Engineer: The target is an acylphosphatase from Candidatus Micrarchaeota: MVFAIHIQVFGAVQGVFFRANTQAMASKLNLVGWVTNKKDGSVEILAEGSRSSLEKLLEWCYHGPENAHVKELEFAWVEPKNNSKEFSVIR

The starting minibinder is: SEEEEEEEELSPEEFRRIRRELSRILFRVLRENGLSRREVGRVMVEVMALAGLDAGRATLREILRAAREVFREALRRRRAQ

In silico complex, binder last:
Amino acid sequence: MVFAIHIQVFGAVQGVFFRANTQAMASKLNLVGWVTNKKDGSVEILAEGSRSSLEKLLEWCYHGPENAHVKELEFAWVEPKNNSKEFSVIR
Amino acid sequence: SEEEEEEEELSPEEFRRIRRELSRILFRVLRENGLSRREVGRVMVEVMALAGLDAGRATLREILRAAREVFREALRRRRAQ
Repeated sequence: MVFAIHIQVFGAVQGVFFRANTQAMASKLNLVGWVTNKKDGSVEILAEGSRSSLEKLLEWCYHGPENAHVKELEFAWVEPKNNSKEFSVIR
Repeated sequence: SEEEEEEEELSPEEFRRIRRELSRILFRVLRENGLSRREVGRVMVEVMALAGLDAGRATLREILRAAREVFREALRRRRAQ
């Protein structure tokens, strides 16, 4: 069954390769969706796939790559759109 | 009970605000009590799900129960180290 999660990460999270590392993790977990930087300084993620893989991505997002400093994270399970074929970094 | 009890549900905005505050408290406690970065993430996901805080809505009673679970788990994880 396909699930979807929306994640928003706050802190010192831009300019530390958060997006590239999210894409690598998501691809390894066979997830599809996207990650982007928001103008408020946060990182926004939408991911779809198995529940267990999504939970692993979420776990990782609480700490991120080595130089990230995550202060706060918000997430919600959302309806899957089932219209993505890969995990993309969106500018 | 012979009478149905109506529980006041929090508005979506109130629920999101309280969830954010409880999440911030738990996250800080876990980081400050010696859990590895990976363990902090895992515990956050587990506790938020057990407390029902990954859902969309809750009553005040449900939120108070969730806060108790958040603190209980934070203490358990501190001792398990």

Where does it sit?

Analyst: Across a target helix bearing E55, L58, E59, Y62 and H63, and the strand from V70 to W77. Binder helix 1 follows the strand, helix 2 meets the target helix, and the following loop reaches target R51. Every structure and binding outcome here comes from computation, with nothing measured.

Engineer: What does R31H+R42F+V45I do to the binder?

Analyst: It is predicted to diminish binding sharply. Originally, R31 hydrogen-bonds to target V70's backbone, while R42 and V45 rest against the target helix. The variant has no reliable placement, so the cause is unclear.

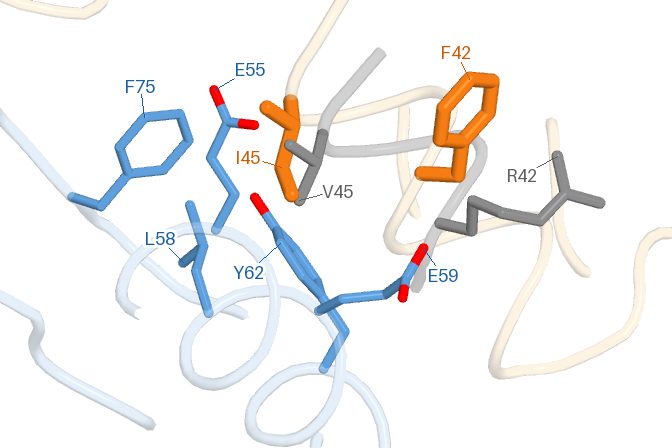
V45I and R42F near target E55, L58, E59 and Y62, with old side chains gray, new ones orange and target residues blue. Throughout, dashed lines are the polar contacts of just the one model drawn; only those that persist from model to model count as bonds in the text.

Engineer: And G41Y+M44W+V45I?

Analyst: This too is predicted to diminish binding greatly. All three helix 2 positions lie near target Y62, so larger side chains may crowd it, though the variant's position is uncertain.

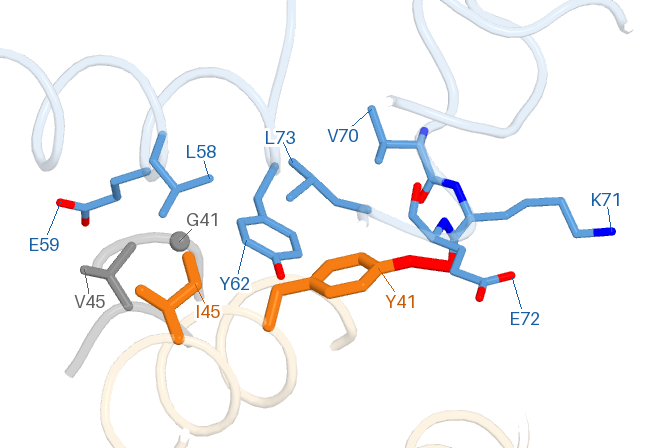
V45I and G41Y near target L58, E59 and Y62.

Engineer: What about R37D+G41Y?

Analyst: The pair is predicted to diminish binding, again without a dependable pose. Aspartate cannot donate R37's hydrogen bonds to the target backbone at H63, G64 and P65, and tyrosine may not fit where glycine grazes the target. The starting sequence remains the working design.

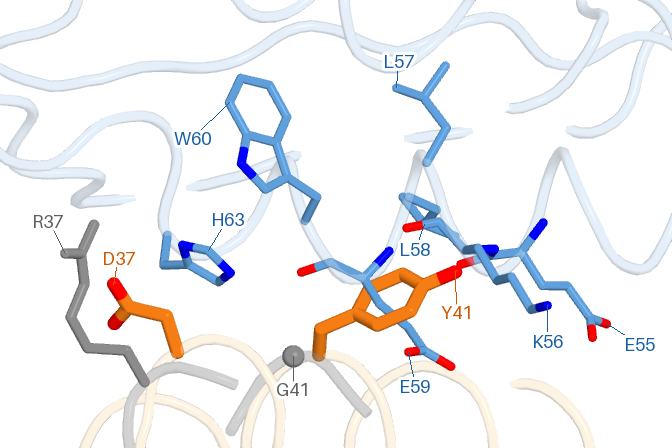
R37D and G41Y, laid onto the earlier pose, near target E59 and H63.

Engineer: Next is F15Q+R19T, in helix 1.

Analyst: That is predicted to boost binding and becomes the working design. R19 only brushes target F75, whereas T19 nestles against it; Q15 makes no lasting contact. The binder shifts, adding contacts with target F75 and A76 but giving up R20's salt bridge to target E74. A shorter residue 19 may let the helix settle closer.

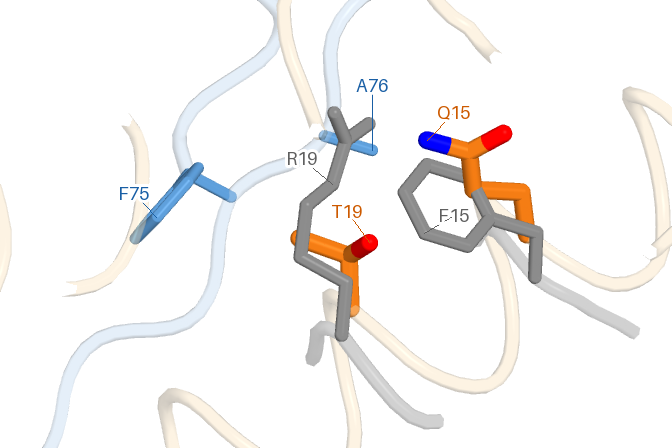
R19T and F15Q near target F75 and A76, with the old binder laid onto the new pose.

Engineer: How does R16Y+V45Y+M48E fare?

Analyst: It is predicted to diminish binding severely. The binder moves to another surface, where E48 pairs with target R19. M48 had lain against target L58, F75 and W77, a greasy patch that probably suits a charge poorly.

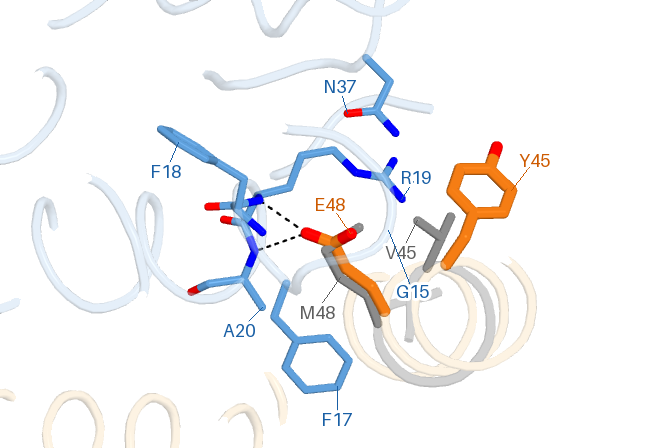
M48E and V45Y near target F17, R19 and A20, with the old binder laid onto the new pose.

Engineer: Then F27I+L53F?

Analyst: These are predicted to boost binding, and both stay. Of F27's broad contact with the target, I27 retains only Y62, but the loop's F53 now reaches target F75. The pose shifts, and Q15 hydrogen-bonds to target W77's backbone. Either edit could be responsible.

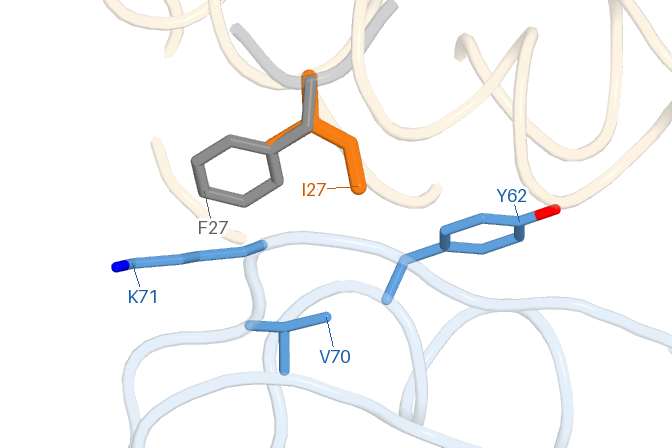
F27I near target Y62, V70 and K71, with the old binder laid onto the new pose.

Engineer: What follows from R28P+V47I+M48F?

Analyst: A predicted boost to binding, so all three join the working design. F48 replaces methionine against target F75, and binder D54 gains contact with target W77. Ring-to-ring packing is a plausible reason, although positions 28 and 47, off the interface, could act indirectly.

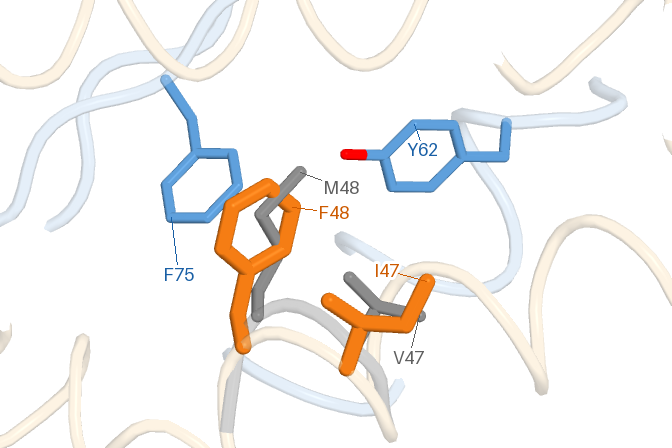
M48F and V47I near target Y62 and F75.

Engineer: Suppose we add M44W+F48L.

Analyst: That round is predicted to diminish binding. W44 adds a hydrogen bond to target Y62, and L48 still touches target F75, but D54 leaves target W77. Losing the ring at 48, or adding bulk at 44, may outweigh the new polar contacts.

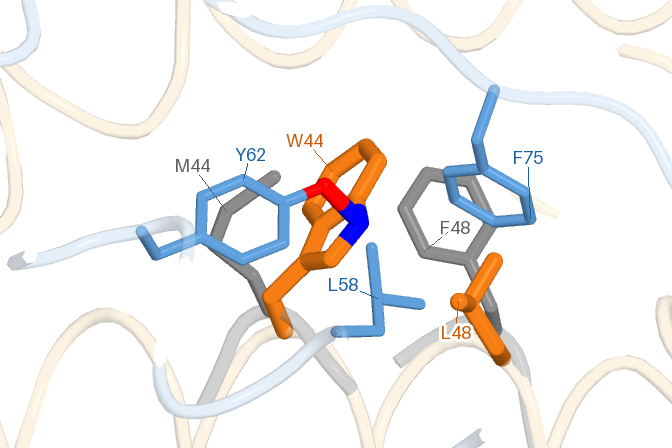
M44W and F48L near target L58, Y62 and F75.

Engineer: And T19R+F53I+A55P?

Analyst: The set is predicted to diminish binding. R19 keeps threonine's hydrogen bond to target F75's backbone, and P55 meets target W77. However, I53 loses target F75, and P12 and Q15 let go of the strand's end, which may explain the decline.

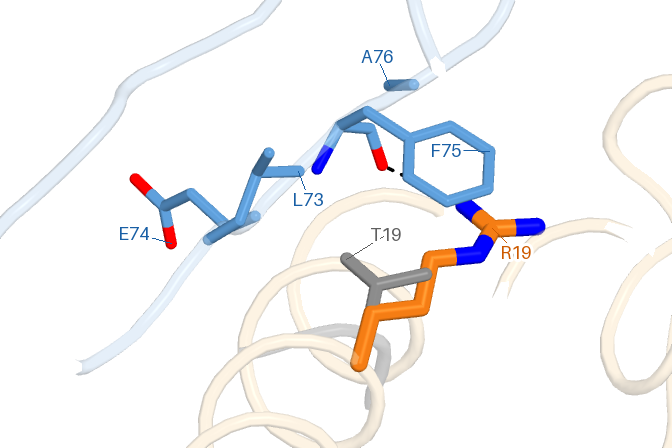
T19R near target E74, F75 and A76.

Engineer: What of T19N+V45Y?

Analyst: It is predicted to diminish binding steeply. N19 preserves threonine's contacts, so suspicion falls on Y45. It hydrogen-bonds to target E55 but gives up valine's hold on target L58 and Y62, and binder I27 also loses Y62.

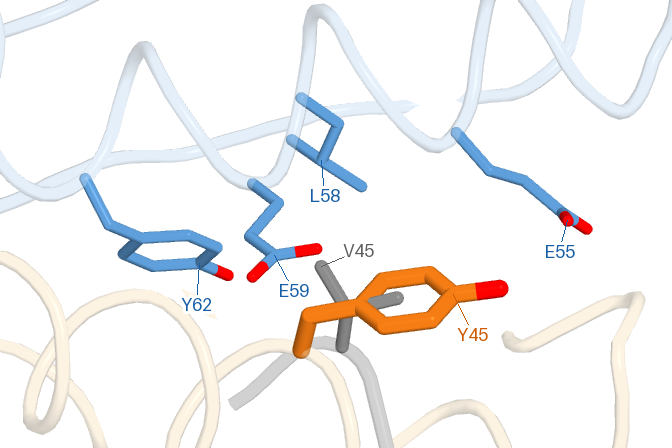
V45Y near target E55, L58, E59 and Y62.

Engineer: Back in helix 1, R16V+S23W?

Analyst: Together they are predicted to diminish binding. W23 spreads over target Y62 and V70 through L73, but replaces serine's hydrogen bond to L73's backbone with one to K71's. V16 loses arginine's hydrogen bond to target H6, and R20 its salt bridge to target E72. The wider coverage apparently cannot compensate.

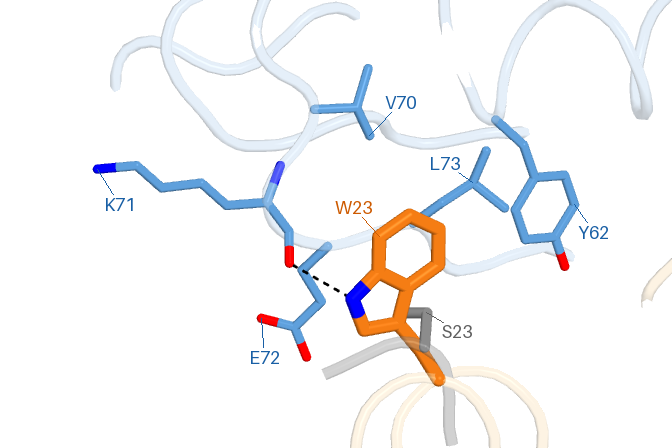
S23W near target Y62 and V70 through L73.

Engineer: How about V45L+F53L?

Analyst: Predicted binding is essentially unchanged, and the working design stands. L45 keeps valine's contacts and adds target E55, while L53 still reaches target F75. Leucine seems tolerable at both positions, at least in combination.

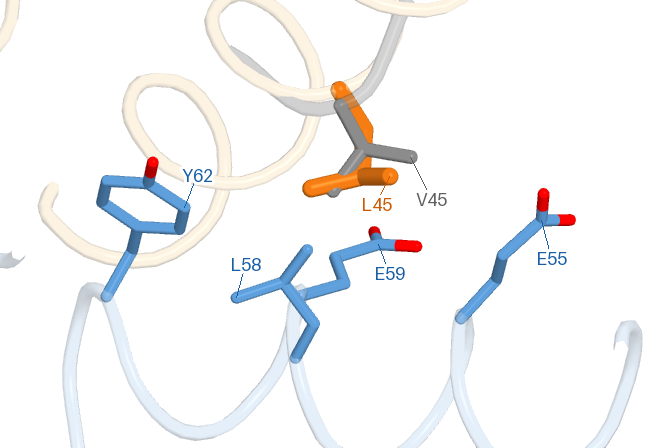
V45L near target E55, L58, E59 and Y62.

Engineer: And T19F+V45W?

Analyst: This round is predicted to diminish binding markedly. F19 loses the hydrogen bond to target F75's backbone, and W45 touches only target E55, leaving L58, E59 and Y62. As with tyrosine, a large ring at 45 appears not to fit.

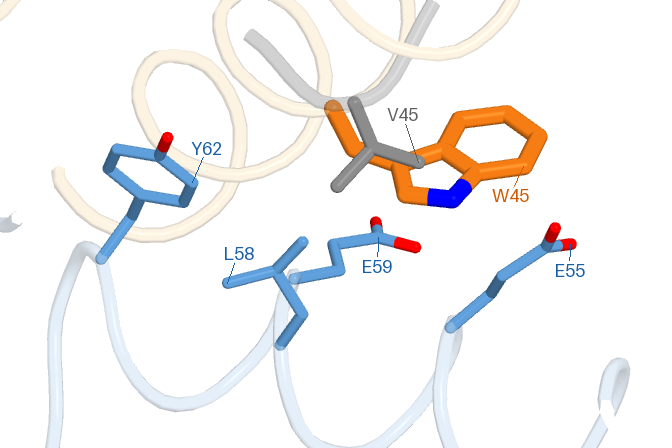
V45W near target E55, L58, E59 and Y62.

Engineer: What does R42E+D54S change?

Analyst: Predicted binding holds about level, so neither is kept. S54 swaps aspartate's salt bridge with target R51 for a hydrogen bond and removes a negative charge near target E55. E42 puts one beside target E59, so the effects might cancel.

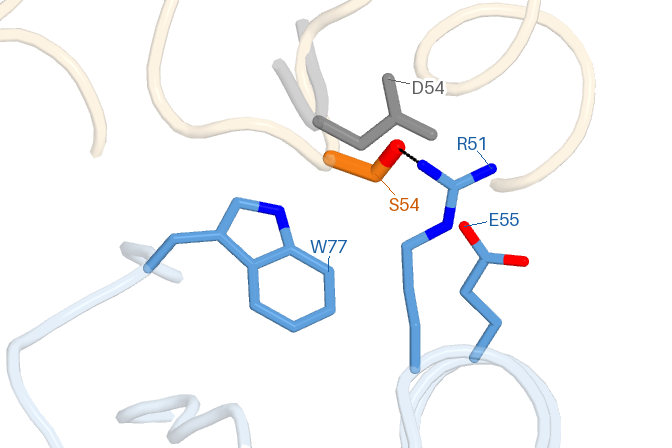
D54S near target R51, E55 and W77.

Engineer: With E8R+D54S instead?

Analyst: Again predicted binding barely moves, and neither is adopted. Position 8 stays off the target, while S54 hydrogen-bonds to target R51 and touches W77. With no new repulsion evident here, serine looks like an even trade.

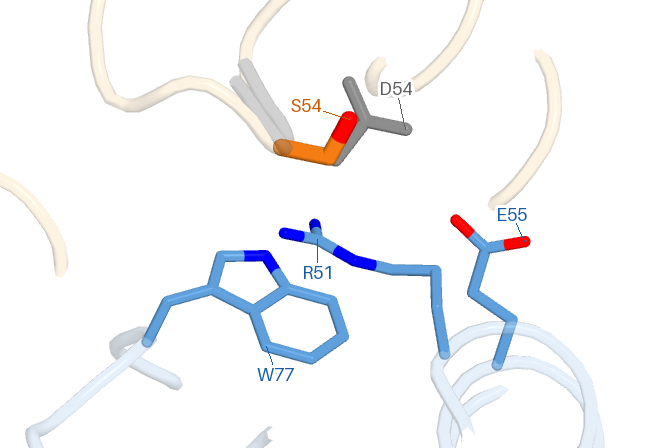
D54S beside target R51, E55 and W77.

Engineer: And L50R+D54S?

Analyst: This pair is predicted to boost binding and is carried forward. S54 behaves much as before, and binder R42 gains a salt bridge to target E59. The earlier rounds point toward L50R, but position 50 has no persistent target contact with either residue, so any effect is presumably indirect.

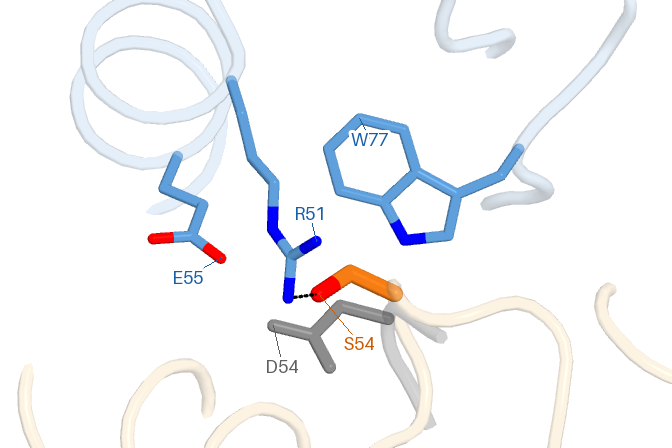
D54S with target R51, E55 and W77.

Engineer: What about A49R+E62S+F71L?

Analyst: The trio is predicted to boost binding and enters the working design. Unlike alanine, R49 reaches target E55 and forms a salt bridge, while S54 moves its hydrogen bond from target R51 to E55. Complementing that acid is a likely explanation, though the two helix 3 edits, away from the target, may contribute.

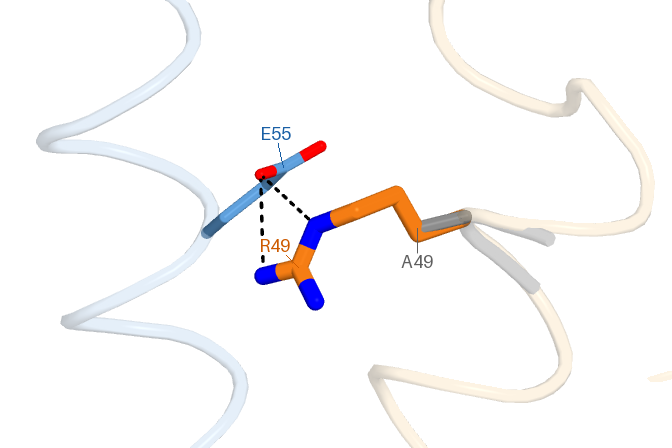
A49R near target E55.

Engineer: Which design comes out best overall?

Analyst: That last one, with a confidently modelled interface and far better predicted binding than the start: SEEEEEEEELSPEEQRRITRELSRILIPVLRENGLSRREVGRVMVEIFRRAGFSAGRATLRSILRAAREVLREALRRRRAQ

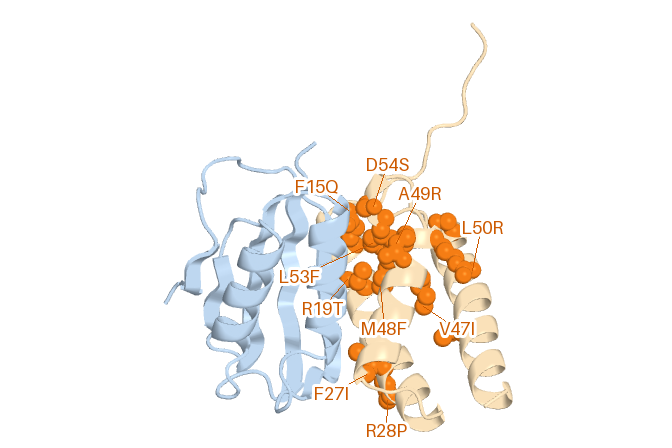
The final complex, with the target pale blue, the binder pale orange and side chains that differ from the start as orange spheres.

Engineer: So what does this target want?

Analyst: The predictions favor hydrophobic cover for target F75 and W77, supplied by binder F48 and F53, with leucine tolerated at 53. Target L58 and Y62 suit modest nonpolar side chains: methionine at 44, valine or leucine at 45. Along the exposed strand, they favor small or polar partners, with Q15, T19 and S23 hydrogen-bonding to its backbone and R16 to target H6.

The acidic rim suits arginines: binder R20 for target E72 and E74, R42 for E59 and R49 for E55. Binder R37 holds the backbone from target H63 to P65, and a small polar residue serves at 54.

Above all, the predictions argue against large aromatics at 45. Designs with bulky rings at 23, 41 or 44, or acids at 37 or 48, also fare worse. Because the edits come in groups, each preference for a single position remains an inference.